Shaping a nanobody against a bacterial tail assembly chaperone

The target is a bacterial tail assembly chaperone, or possibly one domain of it: MCESLGTEPLESEIPVDYEDLPVDAQEALQIYNKLRDEWDGFNGVYLGKNYAGILDIFTILDVPVEDRRTLFDLINMIDRHRMKALAEEREARKSQK

The starting nanobody, numbered sequentially along its chain: EVQLVESGGGLVQAGGSLRLSCAASGFTFSNYIGTWYRQAPGKEREWVAAIDSDGDTLYADSVKGRFTISRDNSKNTVYLQMNSLKPEDTAVYYCNVLIIRGGSSFDYYWGQGTQVTVSS

Structure prediction before any mutation:
């Protein structure tokens, strides 16, 4: 109904509904953000995401079983990349002092 | 502003090869995940391969052993080497970059896409 202005709804305006989405980095990021962060508070070191409950998140979001391995692998890649980024940022602060 | 430009698509016969490039500009590089997706007409967008800042890679099962993702940080470019192409690989291929900043901020960008057509 609202698609009367010639906008291309398939790329920019389609709501992100996990059930209808291909597996990609954007979807992985959405689930990644639902996981709890782990810190070594004593040393200020980021330890990555806590994966407890990820199966429950997949279940709640109706993630098809056949997509779960790929999505898990992408989430893990994002997690490792962020851990590396935070570690590099921490080392840069030490070097400036 | 970040811009991604894909190139290297074209028409190729089954069994052939193509190398796609995704040239990125607008940011200083090492802290991103580069990803290739593809979308055939009337189909959902499908993840193909990803590469992180350390050069670690992941592949969809449908392309594993045939496609190789790589990156050249000096040129800010992500590549997809596609070998043993099949008609079912026919699609528009899109590059995506996920930039992960130290805090909780993530940015992502898409290219315009490049057509790959594999004839039998």
């Amino acid at each position: 109904m609202c698609e009367s202005l010639g906008t291309e709804p398939l790329e920019s305006e389609i709501p992100v509904d996990y059930e209808d989405l291909p597996v990609d980095a954007q979807e992985a990021l959405q689930i990644y953000n639902k996981l709890r962060d782990e810190w070594d508070g004593f040393n200020g070191v980021y330890l990555g995401k806590n994966y407890a409950g990820i199966l429950d998140i997949f279940t709640i979001l109706d993630v098809p079983v056949e997509d779960r391995r790929t999505l898990f692998d992408l989430i893990n890649m994002i997690d490792r990349h962020r851990m590396k980024a935070l570690a590099e940022e921490r080392e840069a602060r030490k070097s400036q002092k | 502003e970040v811009q991604l430009v894909e190139s290297g698509g074209g028409l190729v016969q089954a069994g052939g090869s193509l190398r796609l490039s995704c040239a990125a500009s607008g940011f200083t590089f090492s802290n991103y995940i580069g990803t290739w997706y593809r979308q055939a007409p009337g189909k959902e967008r499908e993840w193909v391969a990803a590469i992180d800042s350390d050069g670690d890679t992941l592949y969809a099962d449908s392309v594993k052993g045939r496609f190789t993702i790589s990156r050249d940080n000096s040129k800010n470019t992500v590549y997809l080497q596609m070998n043993s192409l099949k008609p079912e690989d026919t699609a528009v291929y899109y590059c995506n970059v996920l930039i992960i900043r130290g805090g909780s901020s993530f940015d992502y960008y898409w290219g315009q896409g490049t057509q790959v057509t594999v004839s039998s």

Nothing here is measured: every structure and outcome is a computational prediction.

Problem 1. What follows from swapping the binder's Y to D at position 32, T to E at 57, L to Y at 58 and Y to F at 108?

Solution. The variant ranks about the same, so the starting design remains the incumbent, the best so far. In a shifted pose, F108 in CDR3 settles against the target's V16 to L21 stretch, and Y58 hydrogen-bonds to target R80. Lost CDR1 backbone bonds to target H81 may offset these gains.

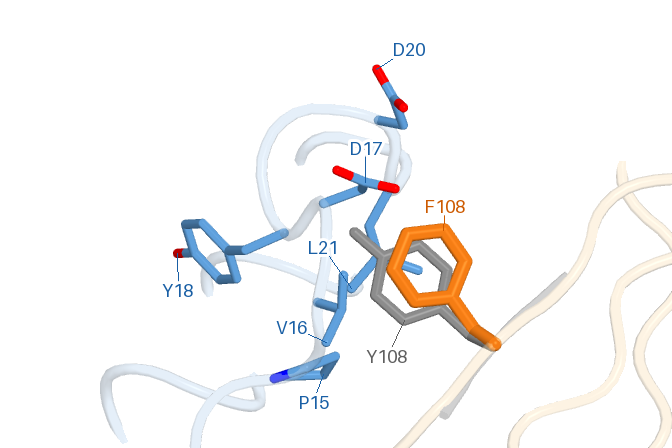
Y to F at 108 near target V16 and L21, with the old binder overlaid on the new pose (old side chain gray, new orange, target blue). Only one of the repeated predictions is pictured each time, with dashes for its possible hydrogen bonds; the text follows the consensus of the predictions, so the two can differ.

Problem 2. What about S to R at position 30, I to L at 33, D to R at 52 and G to V at 102?

Solution. This is a far poorer predicted binder, with no reliable placement. The original I33 and D52 both rest on target M77, and arginine at 52 may be repelled by the target's nearby R80.

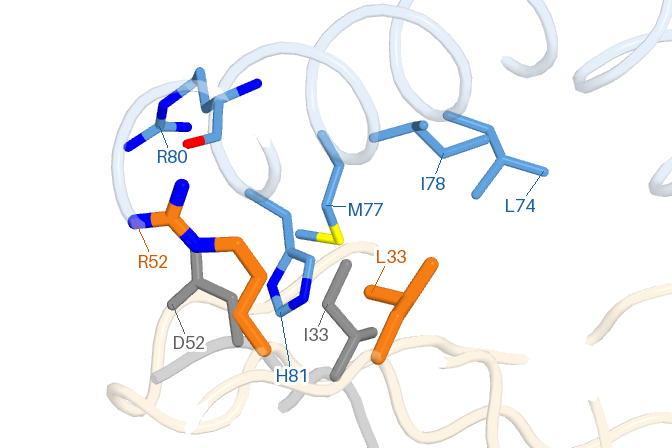
D to R at 52 and I to L at 33, near target M77 and R80.

Problem 3. How do N to D at position 31, Y to F at 32, I to R at 33 and Y to I at 108 fare?

Solution. They rank far worse, and the pose is uncertain. I33 in CDR1 normally covers target M77, I78 and H81, a largely nonpolar patch that probably suits a charge poorly.

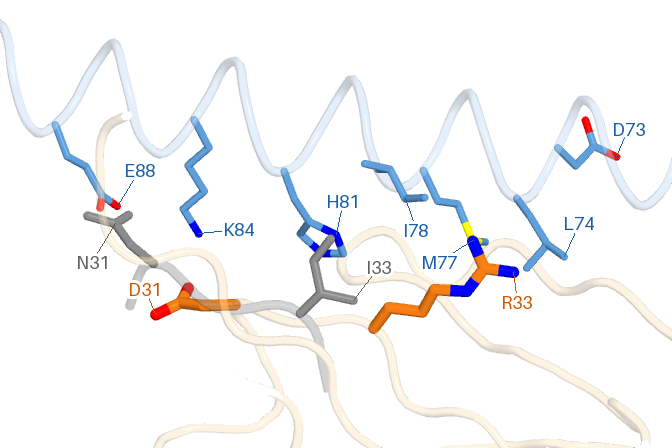
I to R at 33 and N to D at 31, near target M77, I78 and H81.

Problem 4. What does S to Y at position 53 do?

Solution. It is predicted to be tolerated, leaving the incumbent in place. The CDR2 serine only grazes target H81 and K84, while the ring lies against K84 to no evident benefit.

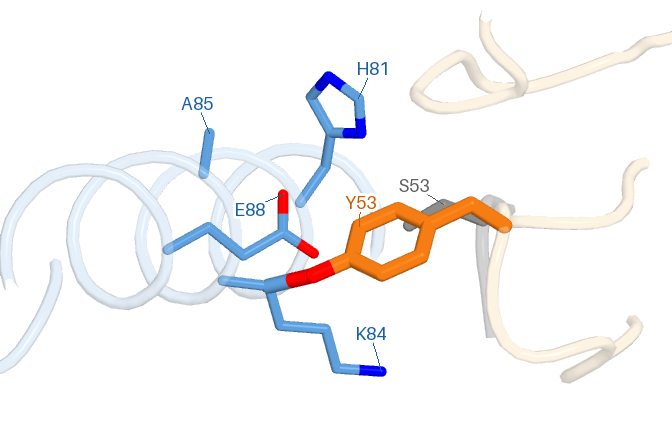
S to Y at 53, near target H81 and K84.

Problem 5. What comes of N to T at position 31, L to A at 58 and L to F at 98?

Solution. The design ranks worse and finds no dependable pose. Alanine may be too short to replace L58 against target D73, L74 and M77, though no swap is isolated.

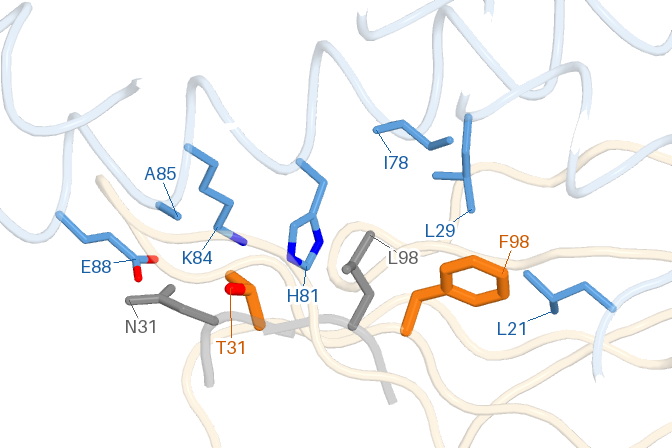
N to T at 31 and L to F at 98, near target L29, I78 and H81.

Problem 6. What about D to E at position 52, L to F at 58 and F to D at 106?

Solution. These are predicted to be very damaging, leaving the interface unresolved. F106 in CDR3 had leaned on target L29 and Y32, where burying a carboxylate is probably costly.

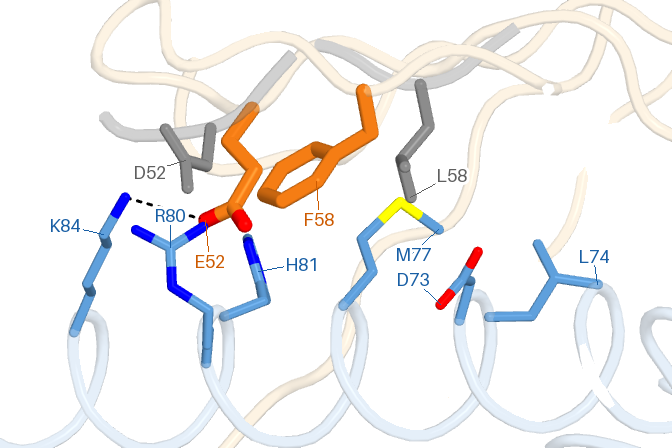
L to F at 58 and D to E at 52, near target L74, M77 and R80.

Problem 7. How do I to R at position 99, I to M at 100, S to T at 105 and D to K at 107 fare?

Solution. They make a better predicted binder, which becomes the incumbent. The pose moves. Where I100 met target I78, H81 and R82, the more flexible M100 meets H81, R82 and A85 and bonds to H81 through its backbone. The other CDR3 swaps make little or no contact, but the credit cannot be divided.

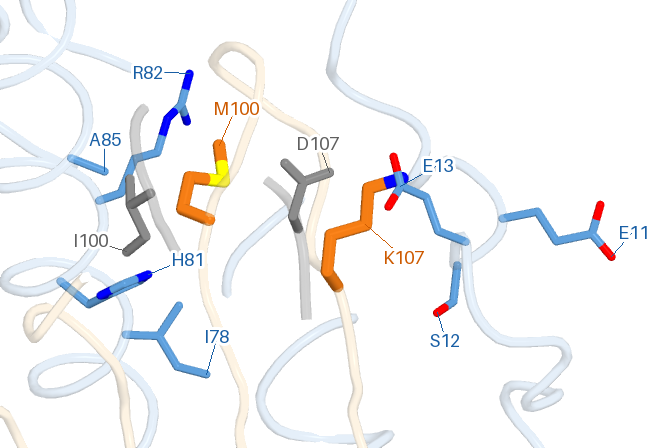
I to M at 100 and D to K at 107, near target E13, H81 and A85.

Problem 8. What follows from R to I at position 99, M to I at 100 and Y to M at 108?

Solution. The result ranks worse. In a shifted pose, I100 keeps the backbone bond to target H81 but misses A85, hinting that reach matters. Losing the ring at 108 may also count, although M108 holds target L21 and adds V16.

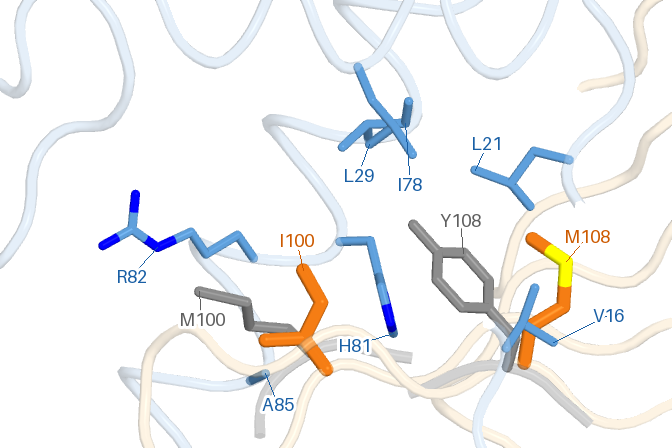
Y to M at 108 and M to I at 100, near target L21, H81 and A85.

Problem 9. What about F to S at position 29, R to K at 101 and G to T at 103?

Solution. The set is predicted to be advantageous and is carried forward. G103 in CDR3 only brushed target E89, whereas threonine has a side chain to lay against L86 and E89. That is the likeliest cause, since S29 and K101 make no lasting contact.

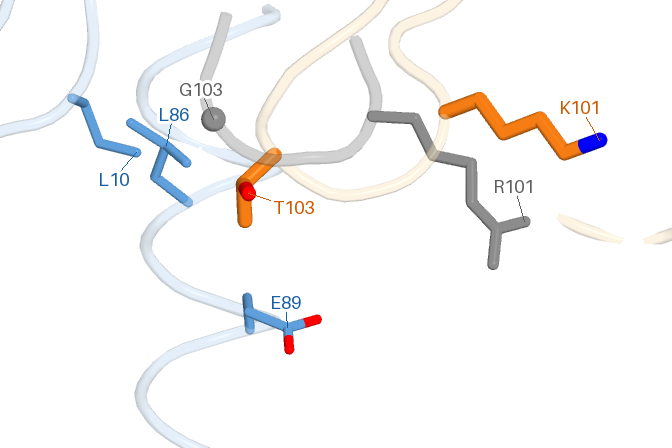
G to T at 103 and R to K at 101, near target L86 and E89.

Problem 10. What comes of S to F at position 53, D to N at 56, L to F at 58 and F to L at 106?

Solution. The variant ranks far worse and cannot be placed with confidence. It may miss the S53 hydrogen bond to target K84, the D56 salt bridge to target R80, or the F106 ring among target I14, V16, Y32, I78 and R82.

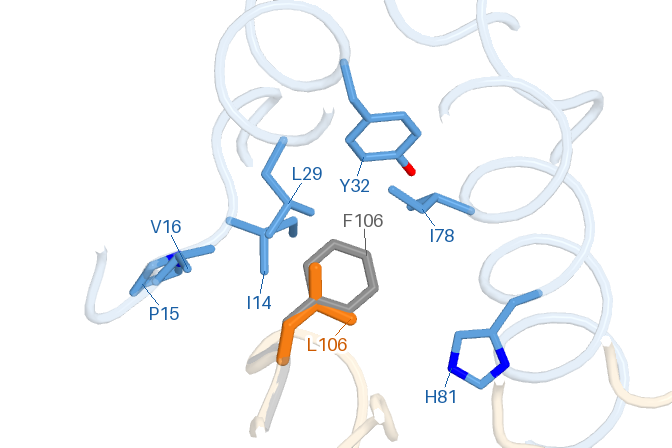
F to L at 106, overlaid on the earlier pose, near target I14, V16, Y32 and I78.

Problem 11. How do D to E at position 52, S to I at 104, F to D at 106 and Y to L at 108 fare?

Solution. They give a poorer predicted binder. As the pose shifts, D106 loses hold of the target and L108 lacks tyrosine's bond to the target's D17 backbone. E52 pairs with target K84 in place of R80, apparently without making up the loss.

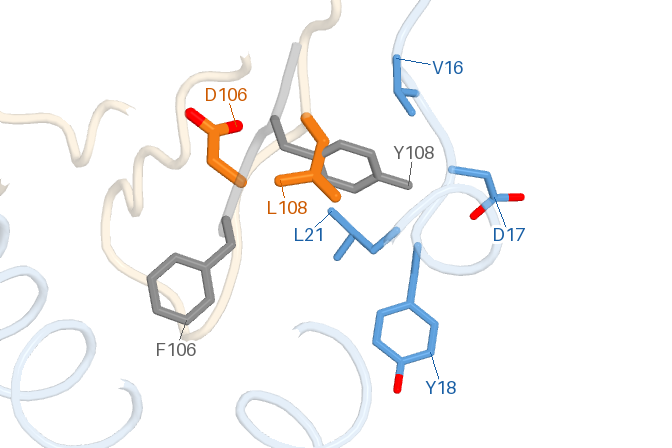
Y to L at 108 and F to D at 106 near target V16 and L21, with the old binder overlaid on the new pose.

Problem 12. What does Y to F at position 108 do?

Solution. It ranks about level, and the incumbent keeps tyrosine. The hydrogen bond to target D17 disappears, but the ring sits against target P15, D17, L21 and L29, so the hydroxyl seems dispensable.

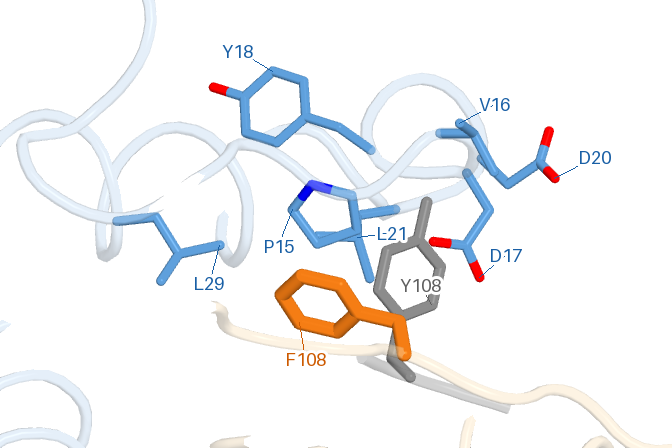
Y to F at 108, near target P15, D17, L21 and L29.

Problem 13. What about I to M at position 33, I to W at 51 and D to W at 52?

Solution. These are predicted to be highly damaging. W52 spreads along the target helix but gives up the salt bridge to R80, and M33 loses target I78. The pose shifts, breaking hydrogen bonds to target H81 and K84, perhaps because of the added bulk.

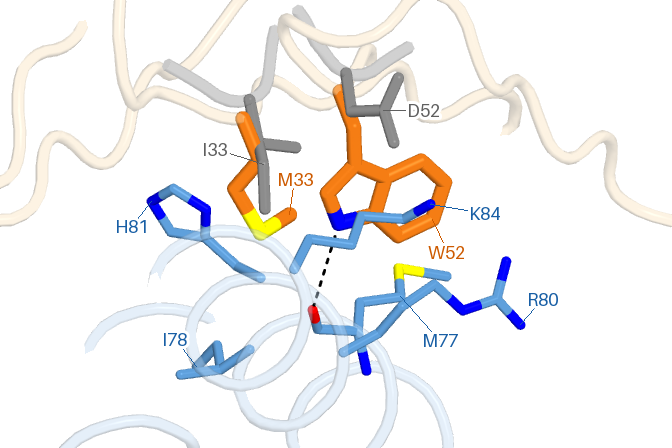
D to W at 52 and I to M at 33 near target M77 and R80, with the old binder overlaid on the new pose.

Problem 14. What does L to F at position 98 do?

Solution. It ranks better and joins the incumbent. Leucine at this CDR3 site touched target I78, while the larger ring spans I78 and L29, plausibly filling a hydrophobic gap. The setback in trial 5 therefore probably reflects the accompanying swaps or the earlier background.

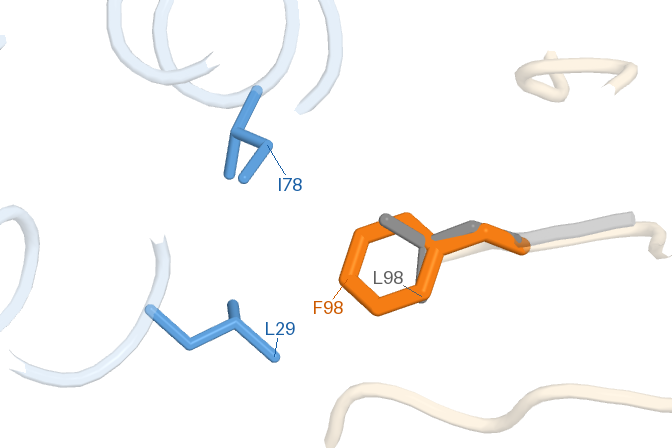
L to F at 98, near target L29 and I78.

Problem 15. What follows from Y to R at position 32, D to S at 52, S to T at 104 and Y to E at 108?

Solution. A far poorer predicted binder results. The pose moves, and E108 keeps none of tyrosine's contacts with target V16, D17, D20 and L21. Those aspartates may repel it.

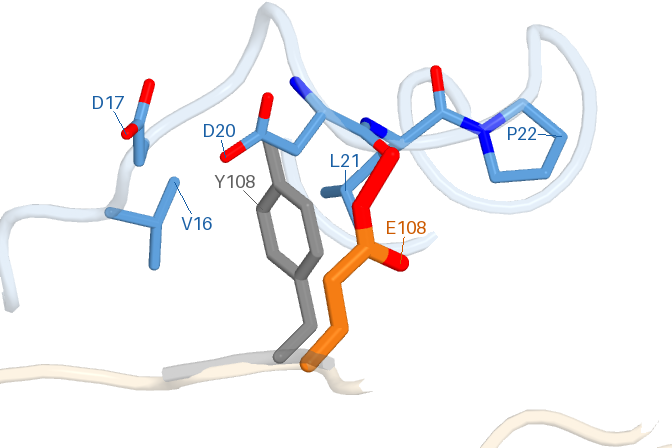
Y to E at 108, near target V16, D17, D20 and L21.

Problem 16. How do N to D at position 31, D to M at 52, D to N at 54 and F to L at 106 fare?

Solution. They rank far worse, with no trustworthy pose. Neutralizing D54 removes the charge that paired with target R80 and K84, and leucine may underfill the space F106 occupies.

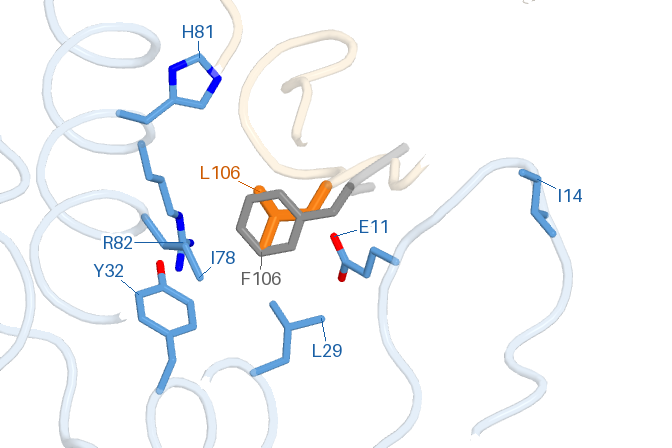
F to L at 106, near target L29, Y32 and I78.

Problem 17. What about D to H at position 56, L to P at 58, F to P at 98 and T to K at 103?

Solution. The combination is predicted to be severely damaging. H56 trades a salt bridge with target R80 for a hydrogen bond. P58 loses target L74, P98 leaves L29 and I78, and K103 leaves L86 and E89. The prolines may also distort the backbone.

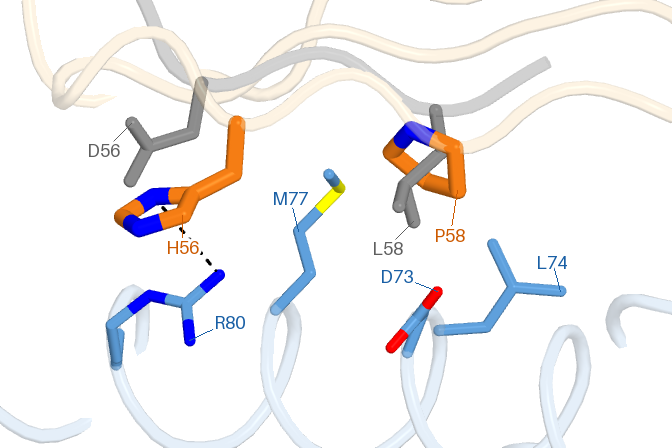
L to P at 58 and D to H at 56, near target L74, M77 and R80.

Problem 18. What comes of N to H at position 31, S to D at 53, F to M at 98 and Y to V at 108?

Solution. The design ranks far worse. D53 gains a salt bridge to target K84, but M98 loses target L29 and V108 retains only target L21. The lost aromatic packing probably outweighs the new charge pair.

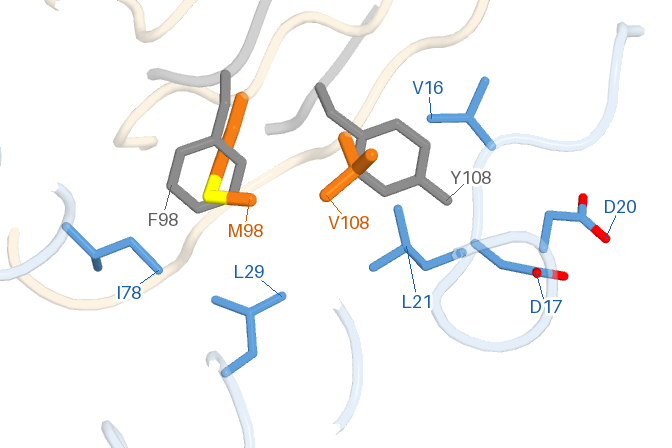
Y to V at 108 and F to M at 98, near target L21, L29 and I78.

The best design comes from trial 14 and also carries the swaps of trials 7 and 9. It has a confidently predicted interface and ranks far better than the start: EVQLVESGGGLVQAGGSLRLSCAASGFTSSNYIGTWYRQAPGKEREWVAAIDSDGDTLYADSVKGRFTISRDNSKNTVYLQMNSLKPEDTAVYYCNVFRMKGTSTFKYYWGQGTQVTVSS

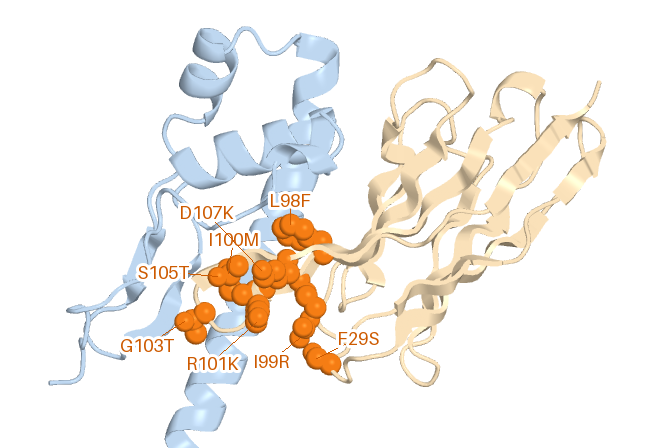
The final complex, with the target pale blue, the binder pale orange and side chains changed from the start as orange spheres.

The predictions favor an aromatic CDR3: F98 across target L29 and I78, F106 among target I14, V16, L29, Y32 and I78, and Y or F at 108 beside target D17 and L21. Only F98 shows a gain on its own. M100 and T103, which extend contact along the target helix to A85, L86 and E89, arrive with other swaps.

Elsewhere, they favor hydrophobic I33, L58 and framework W47 over the target's L74, M77 and I78 patch, polar N31 and S53 at target H81 and K84, and acidic D54 and D56 facing the target's basic R80 and K84 surface. Judging from combined swaps, the things to avoid are charge at 33, 106 or 108, replacing D52, proline at 58 or 98, and losing the rings at 98, 106 and 108.